# Mutating an antibody Fv against a Marinobacterium mobile element protein

The target was a mobile element protein from Marinobacterium.

Target sequence: MAKYYLDLEPKSDVGNQIHDSQCSQMPAKSALRYIGSYSNPEAARYDVKMYHDQVSYCPDCIKQ

Starting Fv, numbered sequentially along each chain: VH: QVQLVQSGAEVKKPGASVKVSCKASGYTSTDIVISWVRQAPGQGLEWMGWISLKHGYTNYAQKLQGRVTMTTDTSTSTAYMELRSLRSDDTAVYYCARIARRKSRSAYLWGRGTLVTVSS VL: DIQMTQSPSSVSASVGDRVTITCRASQGIKNRLAWYQQKPGKAPKLLIYAASSLQSGVPSRFSGSGSGTDFTLTISSLQPEDFATYYCQQLSFYPTTFGGGTKVEIK

Co-folded model of the target and the binder:
């Protein structure tokens, strides 16, 4: 289980980005939402897509 | 269409564990998320977490981390919720529910509930 | 966590009355709000999803309105079978949260 955050500021081409809690490139806290503890980053994206149409991973902390 | 059938009522002593089942039937989709919500007597609704039946992905309420485990059996389309180290304030009706619409306008469709009583 | 404040906590009304229940979110949740009816000893039943969309099989006397932070459930003409507790739920942010409930009692 790992903790994940969502950047609430969507980017026009990739939407909202997911970060792990250890990300060195975290946005400001005012732009972040804690989204929960998940078994893996795919579980986090799976969940967030229930609420947001376009969701991607931070390329720095969640390498796919 | 989709029906959720929960296991029967349980009586437990403090310190024990309980495992509640929720069988999903009547699928029109293979990608079902089962959420667990409990309601103590005379109280409101408390979300516990969810599990995907297809993938086994889990997400737990922060206050239940370490005491709750959710699993699936894909061959029987059944989700399980296990709560360990039971206390008297875990006495509640435990509901399973599924997401009615997975797009941005989700809501829950509920099972009948399973009463779990924890008493010494 | 997003707090969902429901009011009133209870209401006593006569058959035929218009009943209005409100739900306020501590932050904007767009239209990601559901309304449920729960009768004693029964599971919650979905009435309204996406703030204003009526669930299949729910009588048209139930309606929902609002977006952002302020939401309303209206029963246009209260029937004896509407005696229940009503809950709102936000589905916008982790963790999903419920209002404290509104008990509707028929005089």
């Amino acid at each position: 289980m790992a903790k994940y955050y969502l950047d609430l500021e969507p980017k026009s081409d990739v939407g909202n980005q997911i970060h792990d809690s250890q990300c060195s490139q975290m946005p400001a806290k005012s732009a972040l939402r804690y989204i929960g503890s998940y078994s893996n980053p795919e579980a986090a994206r799976y969940d967030v897509k229930m609420y947001h149409d376009q969701v991607s991973y931070c390329p720095d902390c969640i390498k796919q | 269409q989709v029906q959720l059938v929960q296991s029967g009522a349980e009586v437990k002593k403090p310190g024990a564990s309980v495992k509640v089942s929720c069988k999903a039937s009547g699928y029109t989709s293979t990608d079902i998320v089962i959420s667990w919500v409990r309601q103590a007597p005379g109280q409101g609704l408390e979300w516990m977490g969810w599990i995907s039946l297809k993938h086994g992905y889990t997400n737990y309420a922060q206050k239940l981390q370490g005491r709750v485990t959710m699993t699936t059996d894909t061959s029987t389309s059944t989700a399980y919720m296990e709560l360990r180290s039971l206390r008297s304030d875990d006495t509640a009706v435990y509901y399973c529910a599924r997401i009615a619409r997975r797009k941005s306008r989700s809501a829950y469709l509920w099972g009948r509930g399973t009463l779990v009583t924890v008493s010494s | 966590d997003i707090q969902m404040t429901q009011s009133p906590s209870s209401v006593s009304a006569s058959v035929g009355d218009r009943v209005t229940i409100t739900c306020r979110a501590s932050q904007g949740i767009k239209n990601r709000l559901a309304w449920y009816q729960q009768k004693p000893g029964k599971a919650p039943k979905l009435l309204i999803y996406a703030a204003s969309s009526l669930q299949s099989g729910v009588p048209s006397r139930f309606s929902g309105s609002g977006s952002g932070t302020d939401f309303t459930l209206t029963i246009s003409s209260l029937q004896p079978e509407d005696f229940a507790t009503y809950y709102c739920q936000q589905l916008s942010f982790y963790p999903t949260t419920f209002g404290g409930g509104t008990k509707v009692e028929i005089k």

All structures and changes in binding described here were computed, and none was measured.

## Heavy CDR2 and the target helix

Round 1 combined heavy S52->F and R102->K. The serine lay against target Y46, while the arginine had no steady contact. The variant ranked far below the starting design and was dropped. No reliable pose emerged, possibly because a phenyl ring needed more room beside target Y46 than the serine had occupied.

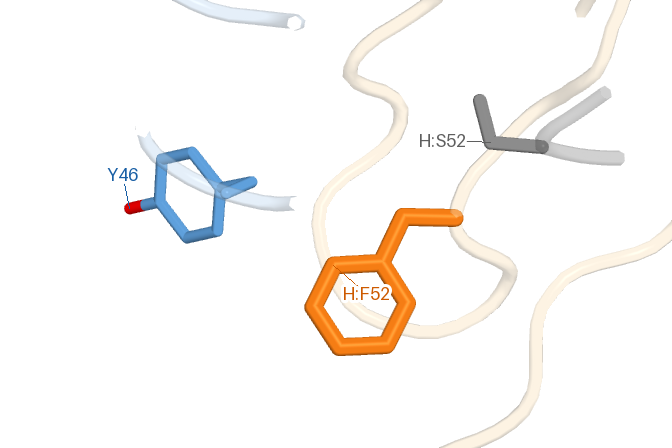
Heavy S52->F beside target Y46, with the old side chain in gray, the new one in orange and the target in blue. The close-ups each come from a single predicted structure, whose polar contacts are dashed; the text goes by what most predictions agree on, which may be fewer bonds.

Round 2 tried heavy W50->K and Y57->T. The tryptophan had touched target Y38, Y46 and D47, and the tyrosine target N40, E42, A43 and Y46. The pair was predicted to destabilize the complex greatly. The Fv could not be placed with confidence, plausibly because two broad aromatic surfaces had been removed together.

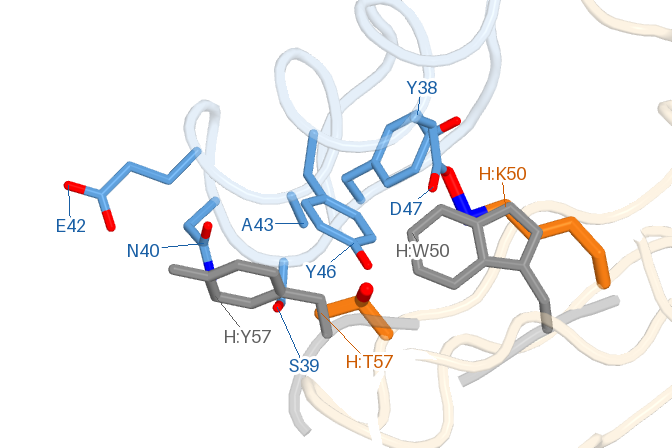
Heavy W50->K and Y57->T near target Y38, N40, E42, A43, Y46 and D47.

Round 3 changed the same tyrosine, with heavy Y57->E, and added light L91->R and S92->D. The leucine had rested on target Y51, which the serine only grazed. The predicted loss was large, and the pose uncertain. A carboxylate near target E42 may have been repelled, though any of the three new charges could have contributed.

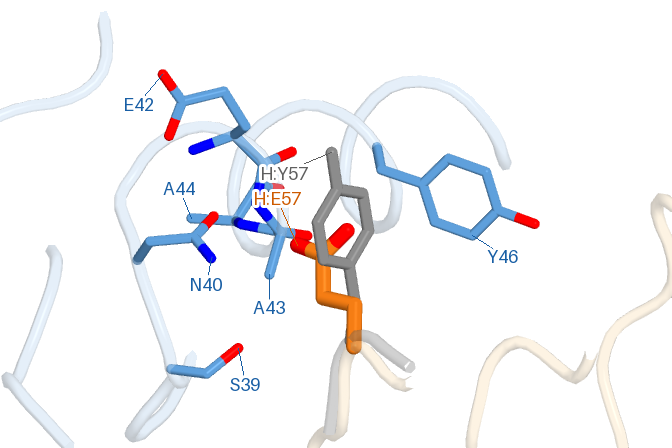
Heavy Y57->E overlaid on the earlier pose, near target N40, E42, A43 and Y46.

In round 4, heavy Y57->N came with light R32->G and S92->T. Light R32 had packed against target Y51 and hydrogen-bonded to its backbone. This variant was expected to be a much weaker binder, so the start remained the best design so far. There was no dependable pose to inspect, but shortening both the tyrosine and the arginine probably cost packing at two separate sites.

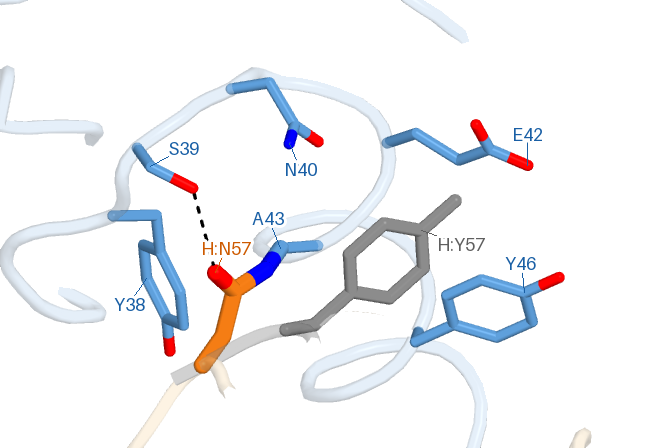
Heavy Y57->N near target N40, E42, A43 and Y46.

Round 5 paired heavy Y57->I with T58->I, whose threonine had only brushed target M1, S37, Y38 and S39. The modelled interaction became much stronger, and both mutations were kept.

The pose shifted. Heavy I57 packed against target E42, A43 and Y46, the heavy I58 backbone hydrogen-bonded to target N40, and heavy N59 gained hydrogen bonds to the side chain and backbone of target S39. Heavy W50 traded target Y38 and D47 for A43, while heavy D31 lost its packing against target Y46. A compact hydrophobic residue at heavy 57 may have let CDR2 settle against the target loop, but neither mutation was tested alone.

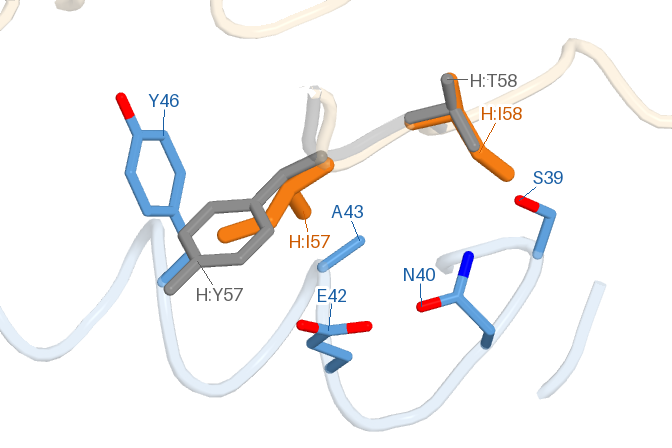
Heavy Y57->I and T58->I near target S39, N40, E42, A43 and Y46, with the old binder overlaid on the new pose.

## The CDR3 loops and their neighbours

Round 6 introduced heavy H55->Y, heavy R105->N and light F93->V. The histidine had grazed target Y46, the arginine had formed a salt bridge with target D47, and the phenylalanine had covered target Y34, I35 and G36. The variant ranked higher and became the best design so far.

Heavy Y55 now packed against target Y46, heavy N105 just reached target Y51, and light V93 retained only target Y34. Heavy R101 met target M50, light R32 approached the like-charged target R33, and light Y94 made a backbone-to-backbone hydrogen bond with target I35. The added packing and backbone pairing may have outweighed the lost salt bridge.

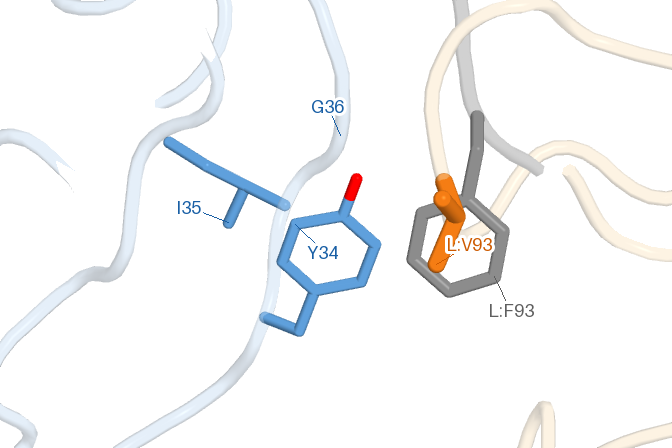
Light F93->V beside target Y34, I35 and G36.

Round 7 made heavy Y55->H, I57->Y and S106->A. The first two positions both touched target Y46, and the serine hydrogen-bonded to target Y51. The result was a large predicted loss, and the mutations were discarded. The pose was unresolved. Alanine could not supply the serine's hydrogen bond, and tyrosine at heavy 57 may have been too bulky for the shifted interface.

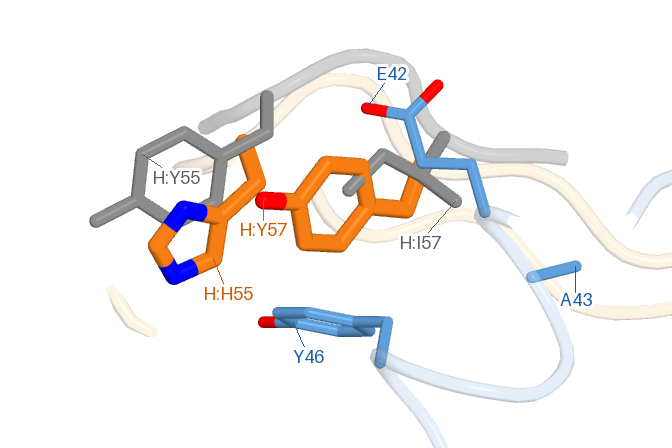
Heavy I57->Y and Y55->H overlaid on the earlier pose, near target E42, A43 and Y46.

Round 8 tested heavy S106->T, at that hydrogen bond to target Y51, with light K30->R, where the lysine had no steady partner. The pair was predicted to stabilize the complex and was carried forward. Threonine kept the hydrogen bond and added packing against target Y51, plausibly through its extra methyl group. Light R30 lay against target R33 despite their like charges, so either mutation could have helped.

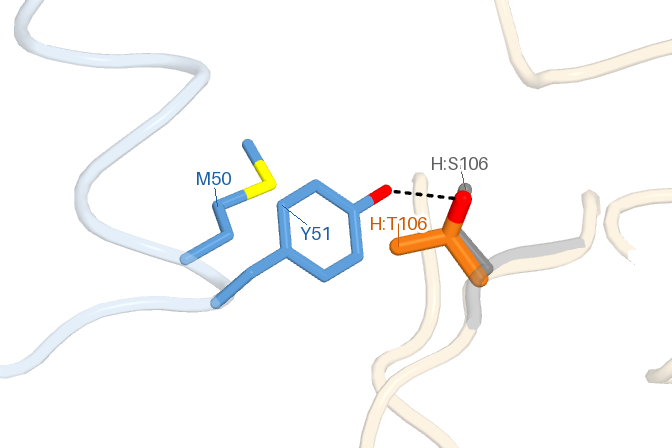
Heavy S106->T beside target M50 and Y51.

## Around target Y46 and M50

Round 9 combined heavy V33->T with light R32->K. The valine had touched target Y46 and M50, and the arginine had rested on target Y51, close to target R33. Predicted binding was essentially unchanged, and neither mutation was adopted. Heavy T33 exchanged its packing for a hydrogen bond to target Y46, while light K32 made no steady contact. The new bond and reduced repulsion may have balanced the lost packing.

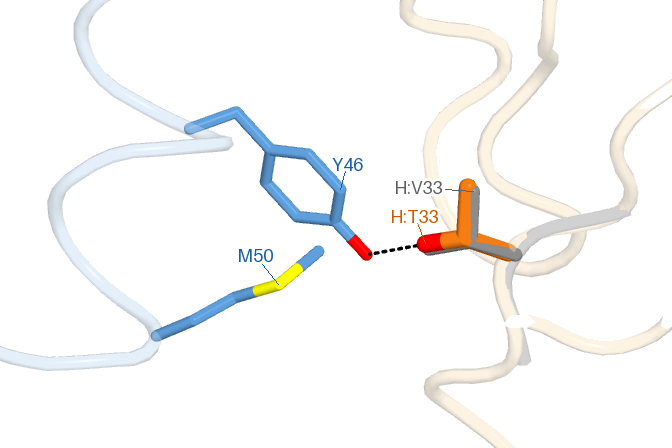
Heavy V33->T beside target Y46 and M50.

Round 10 made heavy D31->P, N59->S and R101->W. The aspartate had hydrogen-bonded to target Y46, the asparagine had bonded to target S39 while touching Y38 and A43, and the arginine had leaned on target M50. The variant ranked far below the best design so far and gave no trustworthy pose. Serine may have been too short to reach target S39, although proline's rigidity or tryptophan's bulk could also explain the result.

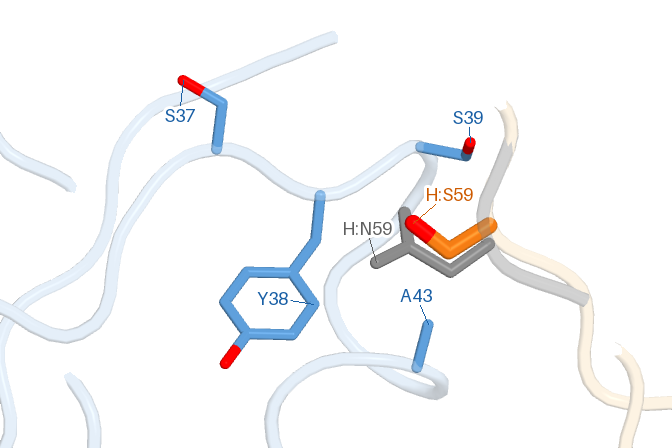
Heavy N59->S overlaid on the earlier pose, near target S37, Y38, S39 and A43.

## The target strand and adjoining helix

Round 11 tried heavy T106->H and light Y94->R. The threonine had engaged target Y51. The tyrosine had packed against target Y38 and D47, its backbone paired with target I35 and S37. The modelled interaction became much weaker.

Light R94 formed a salt bridge with target D47 and touched target Y51, but the backbone pairing was gone and heavy H106 had no steady contact. Heavy R101 moved from target M50 to Y46, heavy N105 reached target M50, and heavy I57 lost target E42. The salt bridge apparently could not make up for the lost hydrogen bonds and packing.

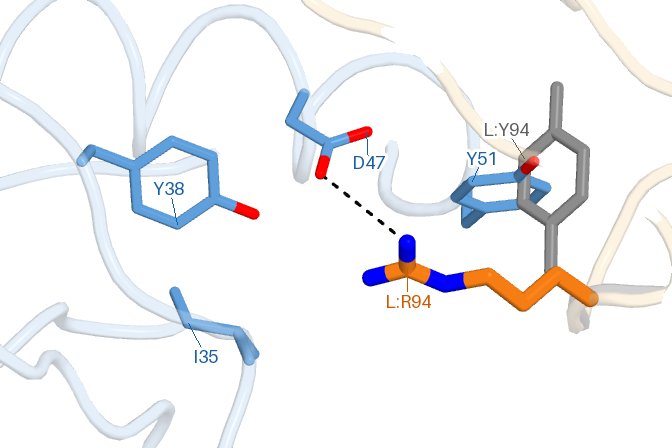
Light Y94->R near target I35, Y38, D47 and Y51, with the old binder overlaid on the new pose.

Round 12 combined heavy I57->H and N59->S with light S92->I. The heavy residues had held the target helix and the S39 loop, whereas the light serine only skimmed target I35. The variant was expected to bind far more weakly. Its pose was uncertain, but a more polar residue at heavy 57 and a shorter one at heavy 59 could both have loosened CDR2.

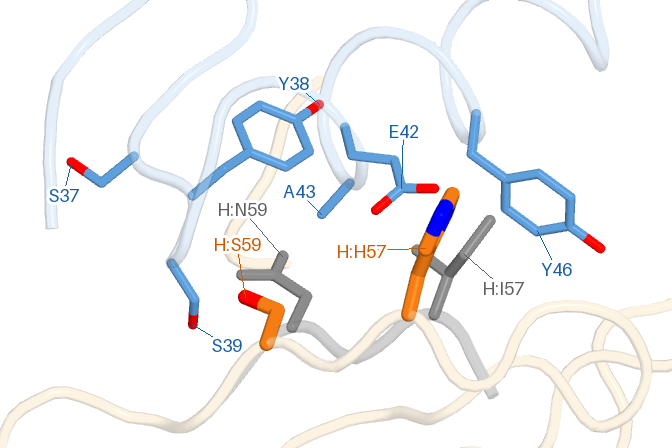
Heavy I57->H and N59->S overlaid on the earlier pose, near target Y38, S39, E42, A43 and Y46.

Round 13 introduced heavy S104->R with light V93->I and Y94->E. The serine had grazed target Y51, the valine had touched target Y34, and the tyrosine had lain against target Y38 and D47. The variant ranked lower and was set aside.

Heavy R104 and light I93 kept their predecessors' contacts. Light E94 preserved the backbone pairing and the contact with target Y38, but put a negative charge near target D47, a likely penalty. Heavy V33 also lost target M50, and light R32 was no longer near target R33.

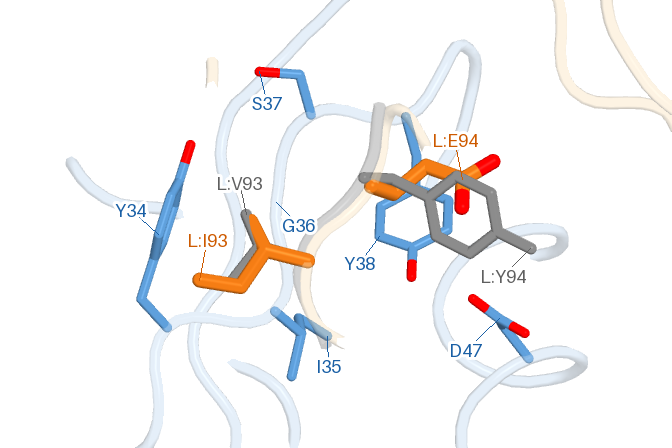
Light Y94->E and V93->I near target Y34, I35, S37, Y38 and D47.

Round 14 paired heavy I57->T with S104->D. The isoleucine had packed against target E42, A43 and Y46, while the serine scarcely reached target Y51. A large predicted loss followed. The pose shifted, with heavy T57 now touching target I35 and hydrogen-bonding to target Y38. Heavy I99 met target M50, and heavy D104 had no steady partner. Threonine is branched like isoleucine but was perhaps too small and polar for the helix site, though the new aspartate may have contributed.

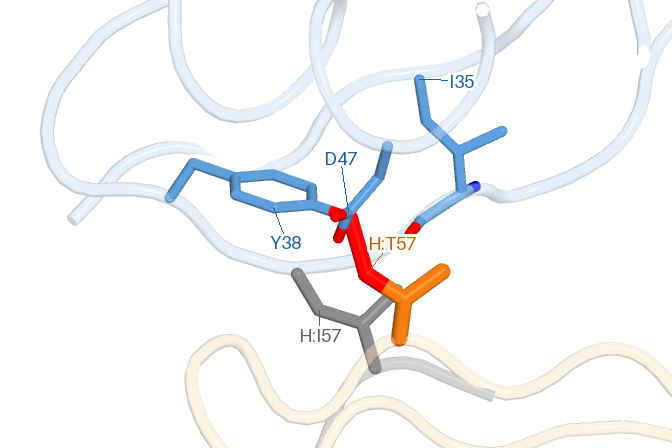
Heavy I57->T near target I35, Y38 and D47, with the old binder overlaid on the new pose.

Round 15 made heavy I57->Y, on the target helix, and light V93->F, against target Y34. The pair was predicted to destabilize the complex severely, and no clear pose formed. Both residues had been accommodated in the starting design, so their fit probably depended on their surroundings. Light F93 had also been present in the shifted pose of round 5, making the tyrosine the likelier cause.

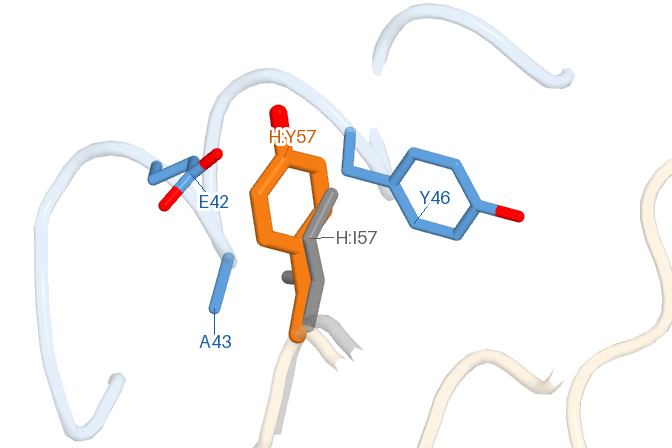
Heavy I57->Y overlaid on the earlier pose, near target E42, A43 and Y46.

## The whole interface

The best design overall came from round 8 and carried heavy H55->Y, Y57->I, T58->I, R105->N and S106->T, with light K30->R and F93->V. It ranked far above the start, and its interface was predicted with confidence.

Final sequence: VH: QVQLVQSGAEVKKPGASVKVSCKASGYTSTDIVISWVRQAPGQGLEWMGWISLKYGIINYAQKLQGRVTMTTDTSTSTAYMELRSLRSDDTAVYYCARIARRKSNTAYLWGRGTLVTVSS VL: DIQMTQSPSSVSASVGDRVTITCRASQGIRNRLAWYQQKPGKAPKLLIYAASSLQSGVPSRFSGSGSGTDFTLTISSLQPEDFATYYCQQLSVYPTTFGGGTKVEIK

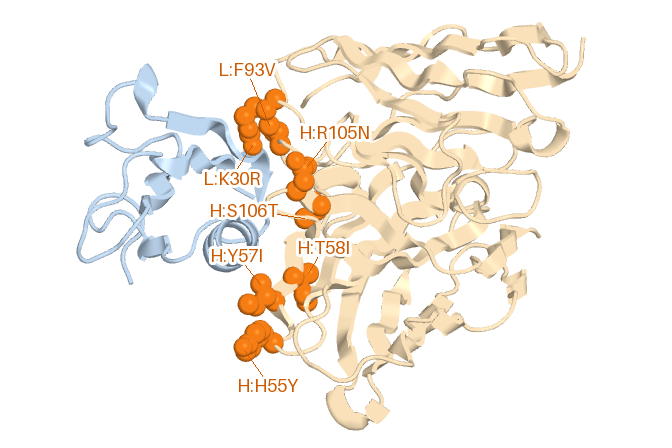
The final complex, with the target in pale blue, the binder in pale orange and the side chains that differ from the start as orange spheres.

The predictions favored a binder that surrounded target Y46, using aromatic residues at heavy 50 and 55, a small one at heavy 52, valine or threonine at heavy 33, and a hydrogen bond from heavy D31. They favored compact, hydrophobic isoleucine at heavy 57 against the helix, with heavy N59 and the heavy I58 backbone bonding to target S39 and N40, respectively. Target Y51 suited a small hydroxyl-bearing residue at heavy 106. The target strand suited light Y94, which supplied both backbone pairing and aromatic packing.

The predictions disfavored replacing heavy I57 with polar or aromatic residues, shortening heavy N59, enlarging heavy S52, or putting either charge at light 94. Because every round changed several residues, these preferences remain inferences. Overall, close packing and hydrogen bonds along the target's helix, loop and strand appeared to matter more than a salt bridge to target D47.